The target is an Immunity protein 63 domain-containing protein.

Target sequence: MALEVSPELREILREPFGGGEGNPGFSFREIEFIIADRKLLLVGVAKISYQGSDETWRIPLSFEEEDYRAALASSPRPALEWFAMVVRENVIEWWHTRRLEPNMPFPARRLA

Starting nanobody, numbered sequentially along its chain: EVQLVESGGGLVQAGGSLRLSCVASGITDGLNYAAWYRQPPGNERDWVATILRDKLLYADSVKGRFTVSRDNAKNTLYLQMNSLEPEDTATYYCWDMNDVIWGQGTLVTVSS

Predicted complex (target, then binder):
């Protein structure tokens, strides 16, 4: 049986986040998931709003099995919400550094 | 503007082979980060294979039977499909991760 990411996780991640105390606002427009080699690759397209300026970025993140287990179709809602929080924290951290973070298998790319 | 066009689909007997092509136009960085997905009739789109620059990833259901490759001179991504099974019947889509663009799909039908 193939491992599948919960469809509910996409709905949770589409909720806007950030926007407090020096952070931009973030919202995912698109999210794709690939599970292979005991890793989850998440490729997200996020709108980032900061100080009256909007940017759109494609942001790739990779998670090990001990983390992405919470994102699987069989996972209860609290586990999905925890994983969504992990994703959001990684995006915010990347924004502050603008560097290739350890969880990024290749660099973020500005689309607009 | 990036456009992706898949081709090479068709009707094939179980045990047969097909080679799909995905030709990109308007692309500036090549197909360094790209994937194949498939959508079986009446079902959701499933991930098949991914190329991440030098790394190749495959879904368990196709591992050992399908091979993804790239020809940068032709801006073309290939999917070589061997030992085809009726369960491989689907519309196959190419996805470019850099610009987050999907092709229109090419139908593969595997008869028993």
């Amino acid at each position: 049986m193939a491992l599948e990411v919960s469809p509910e996780l996409r709905e949770i991640l589409r909720e806007p986040f950030g926007g407090g105390e020096g952070n931009p606002g973030f919202s995912f427009r698109e999210i794709e998931f690939i599970i292979a080699d005991r890793k989850l690759l998440l490729v997200g397209v996020a709108k980032i709003s900061y100080q009256g300026s909007d940017e759109t970025w494609r942001i790739p993140l990779s998670f090990e099995e001990e983390d992405y287990r919470a994102a699987l179709a069989s996972s209860p809602r609290p586990a999905l919400e925890w994983f969504a929080m992990v994703v959001r924290e990684n995006v915010i951290e990347w924004w502050h550094t603008r560097r290739l973070e350890p969880n990024m298998p290749f660099p973020a790319r500005r689309l607009a | 503007e990036v456009q992706l066009v898949e081709s090479g689909g068709g009707l094939v007997q179980a045990g047969g082979s097909l080679r799909l092509s995905c030709v990109a136009s308007g692309i500036t960085d090549g197909l360094n980060y790209a994937a194949w997905y498939r959508q079986p009739p009446g079902n959701e789109r499933d991930w098949v294979a991914t190329i991440l620059r030098d790394k190749l990833l495959y879904a368990d259901s196709v591992k050992g039977r399908f091979t993804v490759s790239r020809d940068n001179a032709k801006n073309t991504l290939y999917l070589q499909m061997n030992s085809l099974e009726p369960e491989d019947t689907a519309t196959y889509y190419c996805w470019d991760m850099n610009d987050v663009i999907w092709g229109q799909g090419t139908l593969v039908t595997v008869s028993s």

All structures and binding outcomes here are computed predictions rather than measurements.

Does mutating Thr50 to Ile, in the binder's CDR2, compromise recognition of the target?

No, predicted recognition improves. Threonine only grazes the target's Ile34, whereas isoleucine packs against it, plausibly giving this hydrophobic strand residue a better partner. The gain comes even though the binder's Leu52, Leu57 and Trp102 lose their respective contacts with the target's Leu41, Ala36 and Glu32. This mutant becomes the running best.

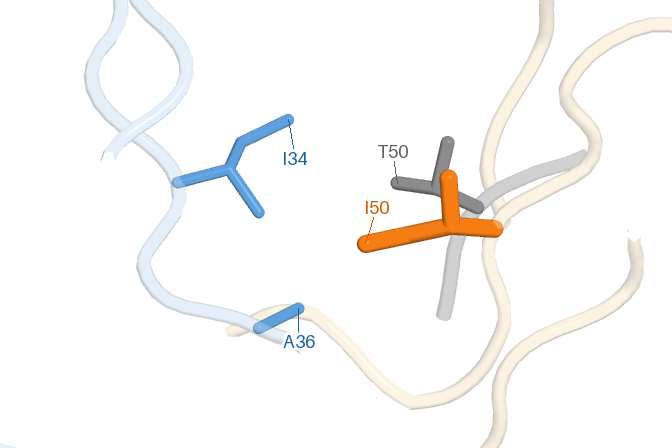
Thr50 to Ile, with the old side chain in gray, the new one in orange and the target's Ile34 and Ala36 in blue. Only one of the repeated predictions is pictured each time, with dashes for its possible hydrogen bonds; only those that persist from model to model count as bonds in the text.

Changing Asp29 to Pro in the binder's CDR1 would impair recognition. True?

True, predicted recognition is severely impaired. Asp29 forms a salt bridge with the target's Arg109, and the mutant cannot be placed reliably on the target. Proline removes the charge and restricts the loop's backbone, and either could be responsible. Asp29 stays.

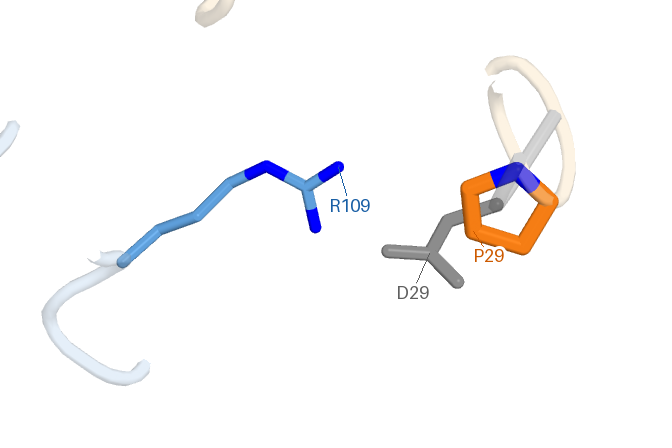
Asp29 to Pro, laid onto the earlier design's pose beside the target's Arg109.

Would you expect Thr28 to Glu together with Asp29 to Gln, both in CDR1, to destabilise the complex?

Yes, the complex is predicted to be far less stable. In the running best, both binder residues engage the target's Arg109, Thr28 by a hydrogen bond and Asp29 by its salt bridge. The mutant has no dependable binding position. An acid at 28 apparently cannot stand in for the original pair, though the two effects cannot be separated. Neither mutation is kept.

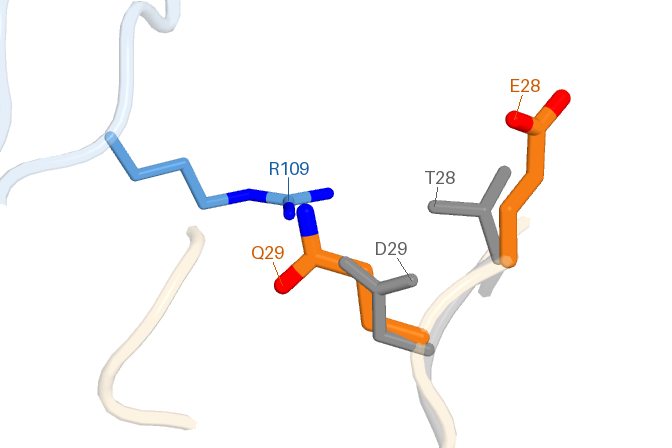
Thr28 to Glu and Asp29 to Gln, overlaid on the earlier pose with the target's Arg109.

Is it true, as my colleague thinks, that a binder with Asp29 to Tyr and Tyr33 to Val binds more poorly than the running best?

Yes, predicted binding is much weaker. These CDR1 mutations remove both the acid that pairs with the target's Arg109 and the ring that rests on its Phe106, and no clear arrangement of the complex emerges. Either loss could matter, and both mutations are dropped.

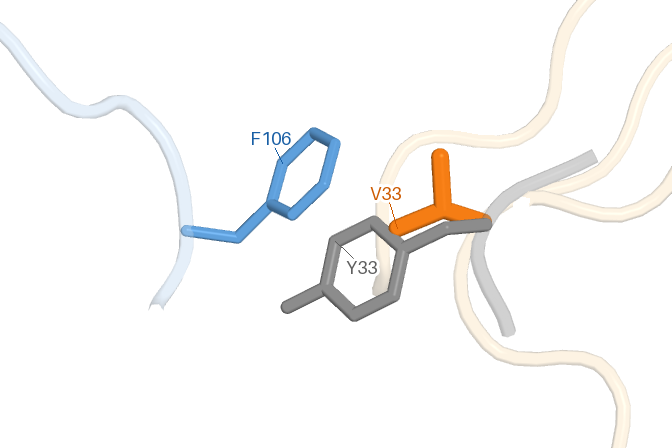
Tyr33 to Val, superimposed on the earlier pose next to the target's Phe106.

Put plainly, does Asp29 to Glu in the binder help or harm binding?

Neither, really: predicted binding is about the same. Glutamate is one carbon longer than aspartate but makes the same salt bridge with the target's Arg109. This suggests that the charge matters more than the exact reach. The running best keeps Asp29.

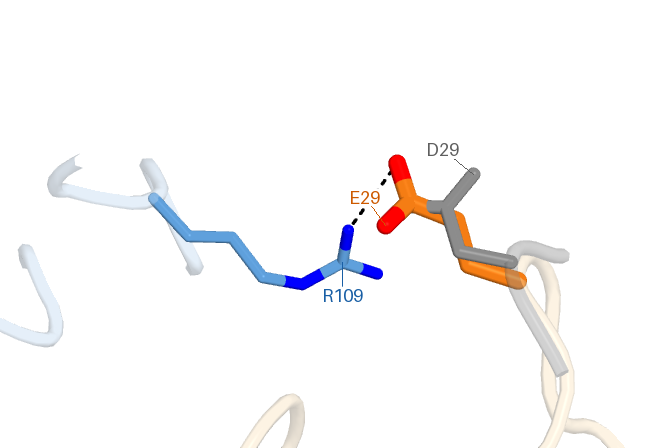
Asp29 to Glu, shown with the target's Arg109.

Does Tyr33 to Arg, in CDR1, compromise recognition of the target?

Yes, predicted recognition is badly compromised. The binder's tyrosine lies against Phe106 in a target loop, while the arginine mutant finds no convincing fit. A flexible, charged side chain is probably a poor substitute for one aromatic ring meeting another. Tyr33 is retained.

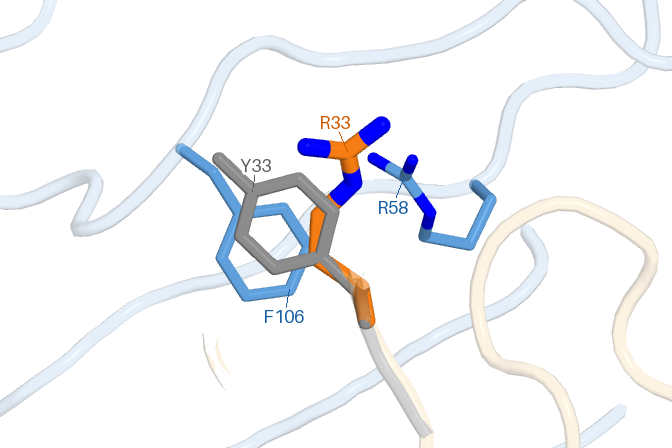
Tyr33 to Arg, laid onto the earlier pose with the target's Arg58 and Phe106.

Mutating Met97 to Val in the binder's CDR3 would impair recognition. Is that so?

It is, and the predicted loss is large. Met97 packs against the target's Leu41 and Phe106, and its backbone hydrogen bonds to the target's Arg58. With valine, the binder's placement becomes uncertain. Although also hydrophobic, valine is short and branches close to the backbone, so it may be unable to fill the same space. Met97 stays.

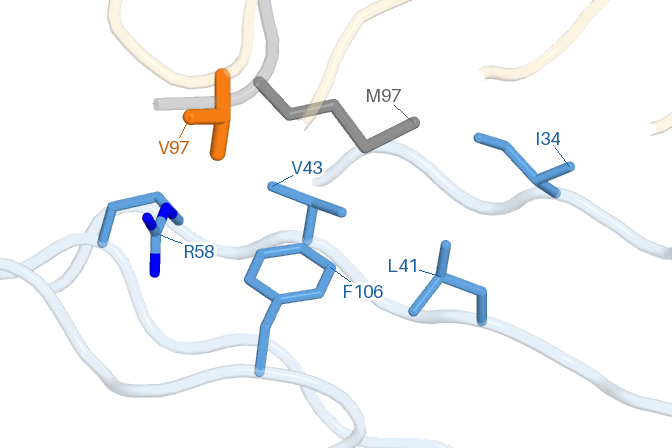
Met97 to Val, overlaid on the earlier pose among the target's Ile34, Leu41, Val43, Arg58 and Phe106.

Would you expect Asp99 to Ser, in CDR3, to destabilise the complex?

Yes, its predicted stability falls sharply. The binder's Asp99 supplies a second salt bridge to the target's Arg109, which neutral serine cannot form, and the mutant yields no trustworthy complex. Asp29 alone seems insufficient to hold this arginine. The mutation is discarded.

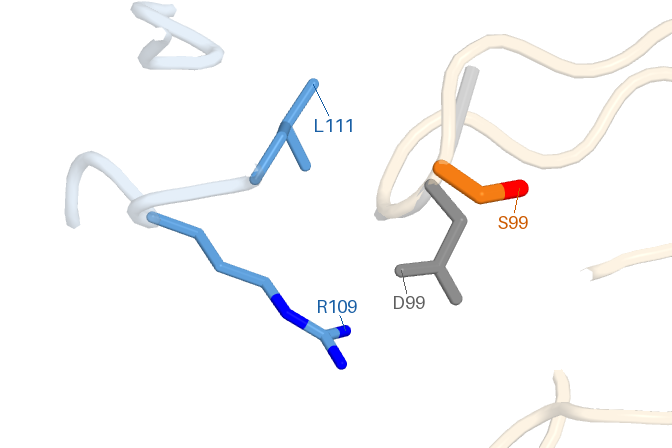
Asp99 to Ser, shown with the target's Arg109 and Leu111.

My colleague thinks that Asn98 to Glu, in CDR3, gives poorer binding than the running best. Do you agree?

Yes, binding is predicted to weaken. The binder's Asn98 hydrogen bonds to the target's Arg58, and meets its Arg109 through both packing and a backbone hydrogen bond. Glutamate makes only a backbone hydrogen bond to Arg58, with no salt bridge to either arginine. The lost contacts probably outweigh the new packing of the binder's Trp95 against the target's Ile34. Asn98 remains.

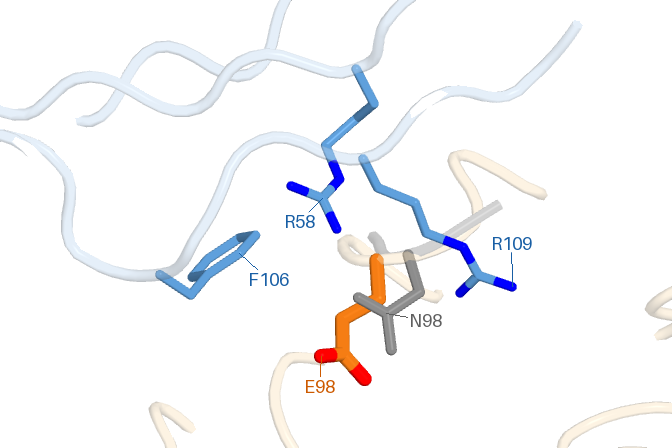
Asn98 to Glu, with the target's Arg58, Phe106 and Arg109.

In plain terms, does pairing Tyr33 to His in CDR1 with Trp95 to Tyr in CDR3 help or harm?

It harms predicted binding greatly. The binder's Tyr33 contacts the target's Phe106, and Trp95 covers the target's Glu32 and Val43. The mutant has no well-defined position. Both replacements are aromatic but smaller, so they may cover too little surface, though neither can be blamed individually. Both are set aside.

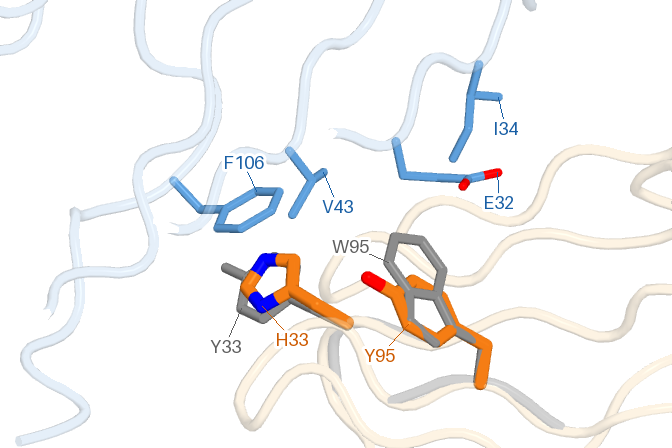
Tyr33 to His and Trp95 to Tyr, superimposed on the earlier pose with the target's Glu32, Ile34, Val43 and Phe106.

Do Leu52 to Phe in CDR2 and Asn98 to His in CDR3 together compromise recognition?

Yes, predicted recognition is far poorer. The binder's Leu52 only brushes the target's Phe106, whereas Asn98 bonds to the target's Arg58 and Arg109. The mutant cannot be positioned with any certainty. Histidine may disrupt those bonds, phenylalanine may crowd the target's loop, or both. The running best is unchanged.

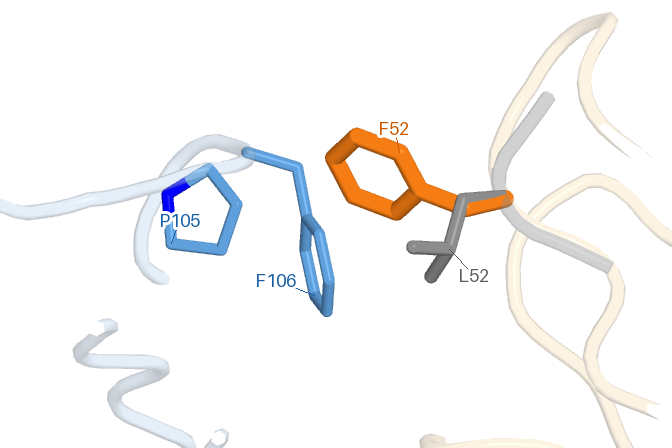
Leu52 to Phe, laid onto the earlier pose near the target's Pro105 and Phe106.

Changing the binder's Met97 to Tyr would impair recognition. True or false?

True, recognition is predicted to suffer heavily. Methionine fits against the target's Leu41 and Phe106, but tyrosine gives no credible bound structure. Since both a short, branched side chain and a bulky ring fare badly, this spot seems to suit a long, slender, flexible one. Met97 is kept.

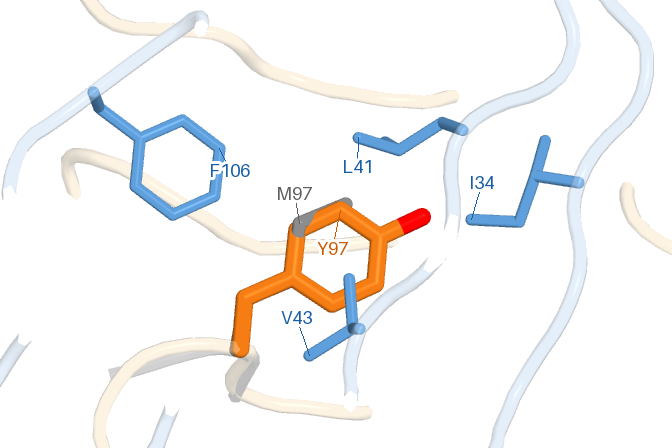
Met97 to Tyr, overlaid on the earlier pose with the target's Ile34, Leu41, Val43 and Phe106.

Would you expect Asp29 to Thr in the binder to destabilise the complex?

Yes, the predicted destabilisation is large. Threonine is polar and similar in size to aspartate, but it cannot form the salt bridge with the target's Arg109, and the mutant's placement is unresolved. Of the replacements tried here, only glutamate is tolerated, which points to a need for negative charge. Asp29 stays.

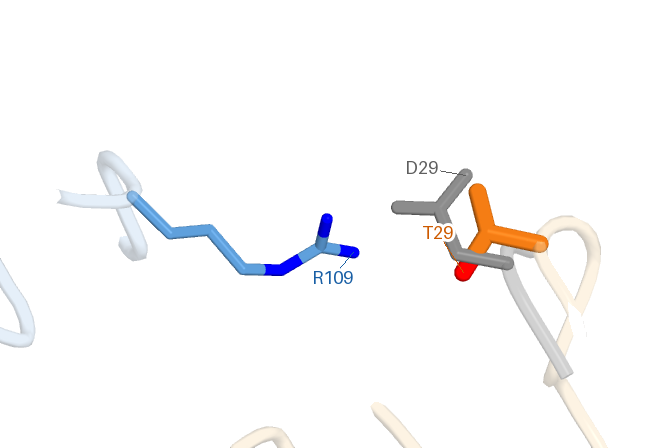
Asp29 to Thr, superimposed on the earlier pose beside the target's Arg109.

A colleague suspects that the Val100 to Tyr mutant, altered in CDR3, binds more poorly than the running best. What is your opinion?

It is predicted to bind more strongly. Valine contacts the target's Val45 and Arg58. Tyrosine gives up Arg58 but spreads across the target's Glu30, Glu32, Val43 and Val45, and hydrogen bonds to the backbone of Glu32. A broad ring with a polar tip appears well suited to these strands, where nonpolar surface lies beside polar groups. Tyr100 joins Ile50 in the running best.

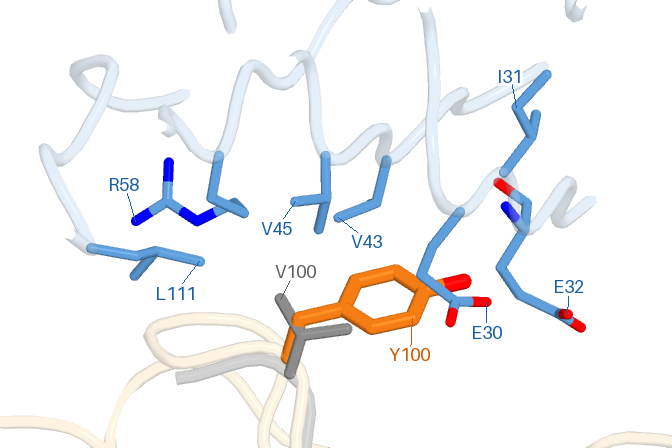
Val100 to Tyr, among the target's Glu30, Ile31, Glu32, Val43, Val45, Arg58 and Leu111.

Can you tell me plainly whether Asn32 to Asp in CDR1, together with Lys55 to Glu in CDR2, helps or harms?

It helps predicted binding. Binder position 32 has no consistent contact with the target before or after. Lys55 forms a salt bridge with the target's Asp37, whereas Glu55 puts a like charge near it, and the binder's Leu57 also loses its contact with Asp37. The contacts do not explain the gain, and neither mutation can be credited alone. Both are carried forward.

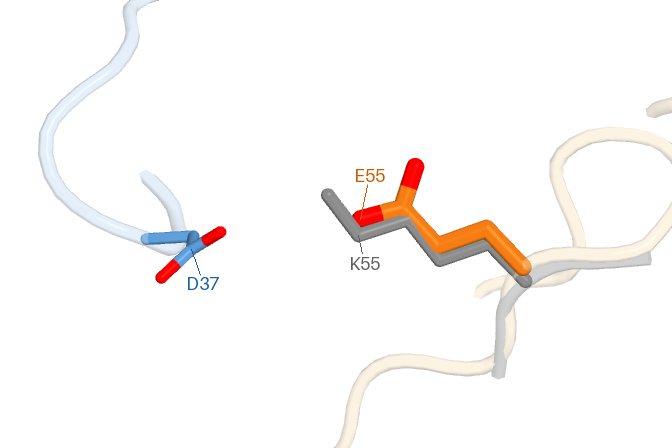
Lys55 to Glu, shown with the target's Asp37.

On this new running best, does Asp29 to Glu compromise recognition?

No, predicted recognition is essentially unaffected. As before, either acid at this binder position forms the salt bridge with the target's Arg109, so the tolerance holds in the new background. Asp29 is retained.

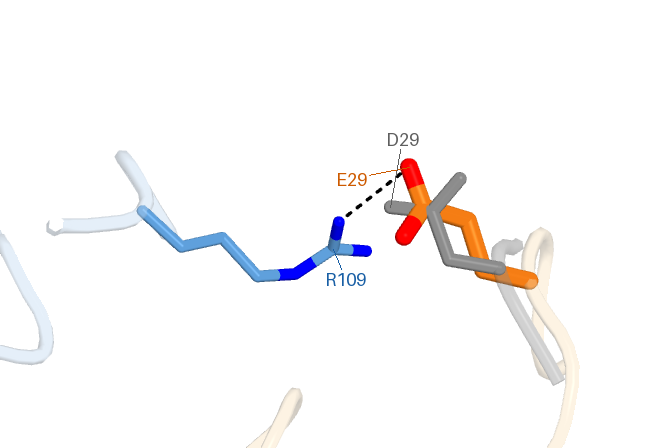
Asp29 to Glu, next to the target's Arg109.

Mutating the binder's Tyr100 to Ala would impair recognition. Is that true?

Yes, predicted recognition drops steeply. Alanine makes only glancing contact with the target's Glu30, Val45 and Leu111. Tyrosine's broad packing and its hydrogen bond to the backbone of the target's Glu32 are gone. Together with the valine result, this suggests that covering these strands matters. Tyr100 stays.

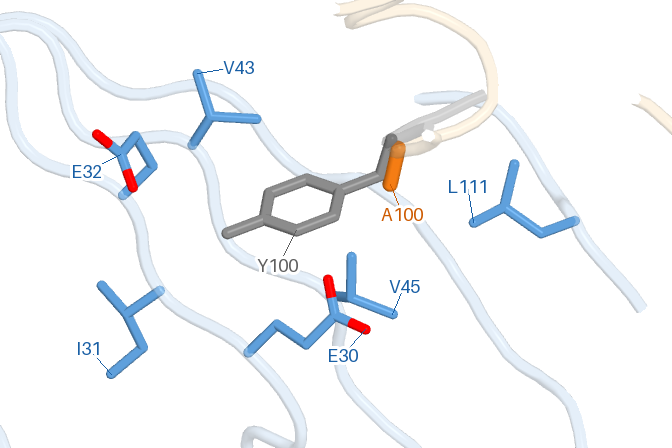
Tyr100 to Ala, with the target's Glu30, Ile31, Glu32, Val43, Val45 and Leu111.

Which design comes out best overall?

It is the binder with Thr50 to Ile, Val100 to Tyr, Asn32 to Asp and Lys55 to Glu. It is predicted to bind far better than the starting nanobody, with a confidently modelled interface.

Final sequence: EVQLVESGGGLVQAGGSLRLSCVASGITDGLDYAAWYRQPPGNERDWVAIILRDELLYADSVKGRFTVSRDNAKNTLYLQMNSLEPEDTATYYCWDMNDYIWGQGTLVTVSS

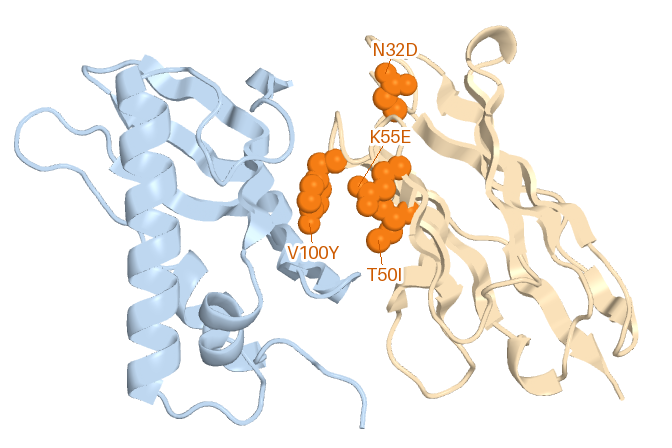
The whole final complex, with the target in pale blue, the binder in pale orange and the side chains that differ from the start as orange spheres.

What does this target want from a binder?

The predictions favor acids at binder positions 29 and 99, both paired with the target's Arg109, with either Asp or Glu serving at 29. They also favor Asn98, which links the target's Arg58 and Arg109, flexible Met97 against its Leu41, and aromatic Tyr33 against its Phe106. On the target's strands, they favor hydrophobic Ile50 over Ile34 and the large, hydrogen-bonding Tyr100 over Glu30, Glu32, Val43 and Val45. The binder's Thr28, Trp95 and framework residues Tyr37, Trp47 and Trp102 also make contacts, though none is tested alone. Its Asp32 and Glu55 are favored as a pair, for reasons that remain unclear.

The predictions argue against removing the binder's charge at 29 or 99, putting arginine at 33 or glutamate at 98, placing valine or tyrosine at 97, and shrinking the side chain at 100.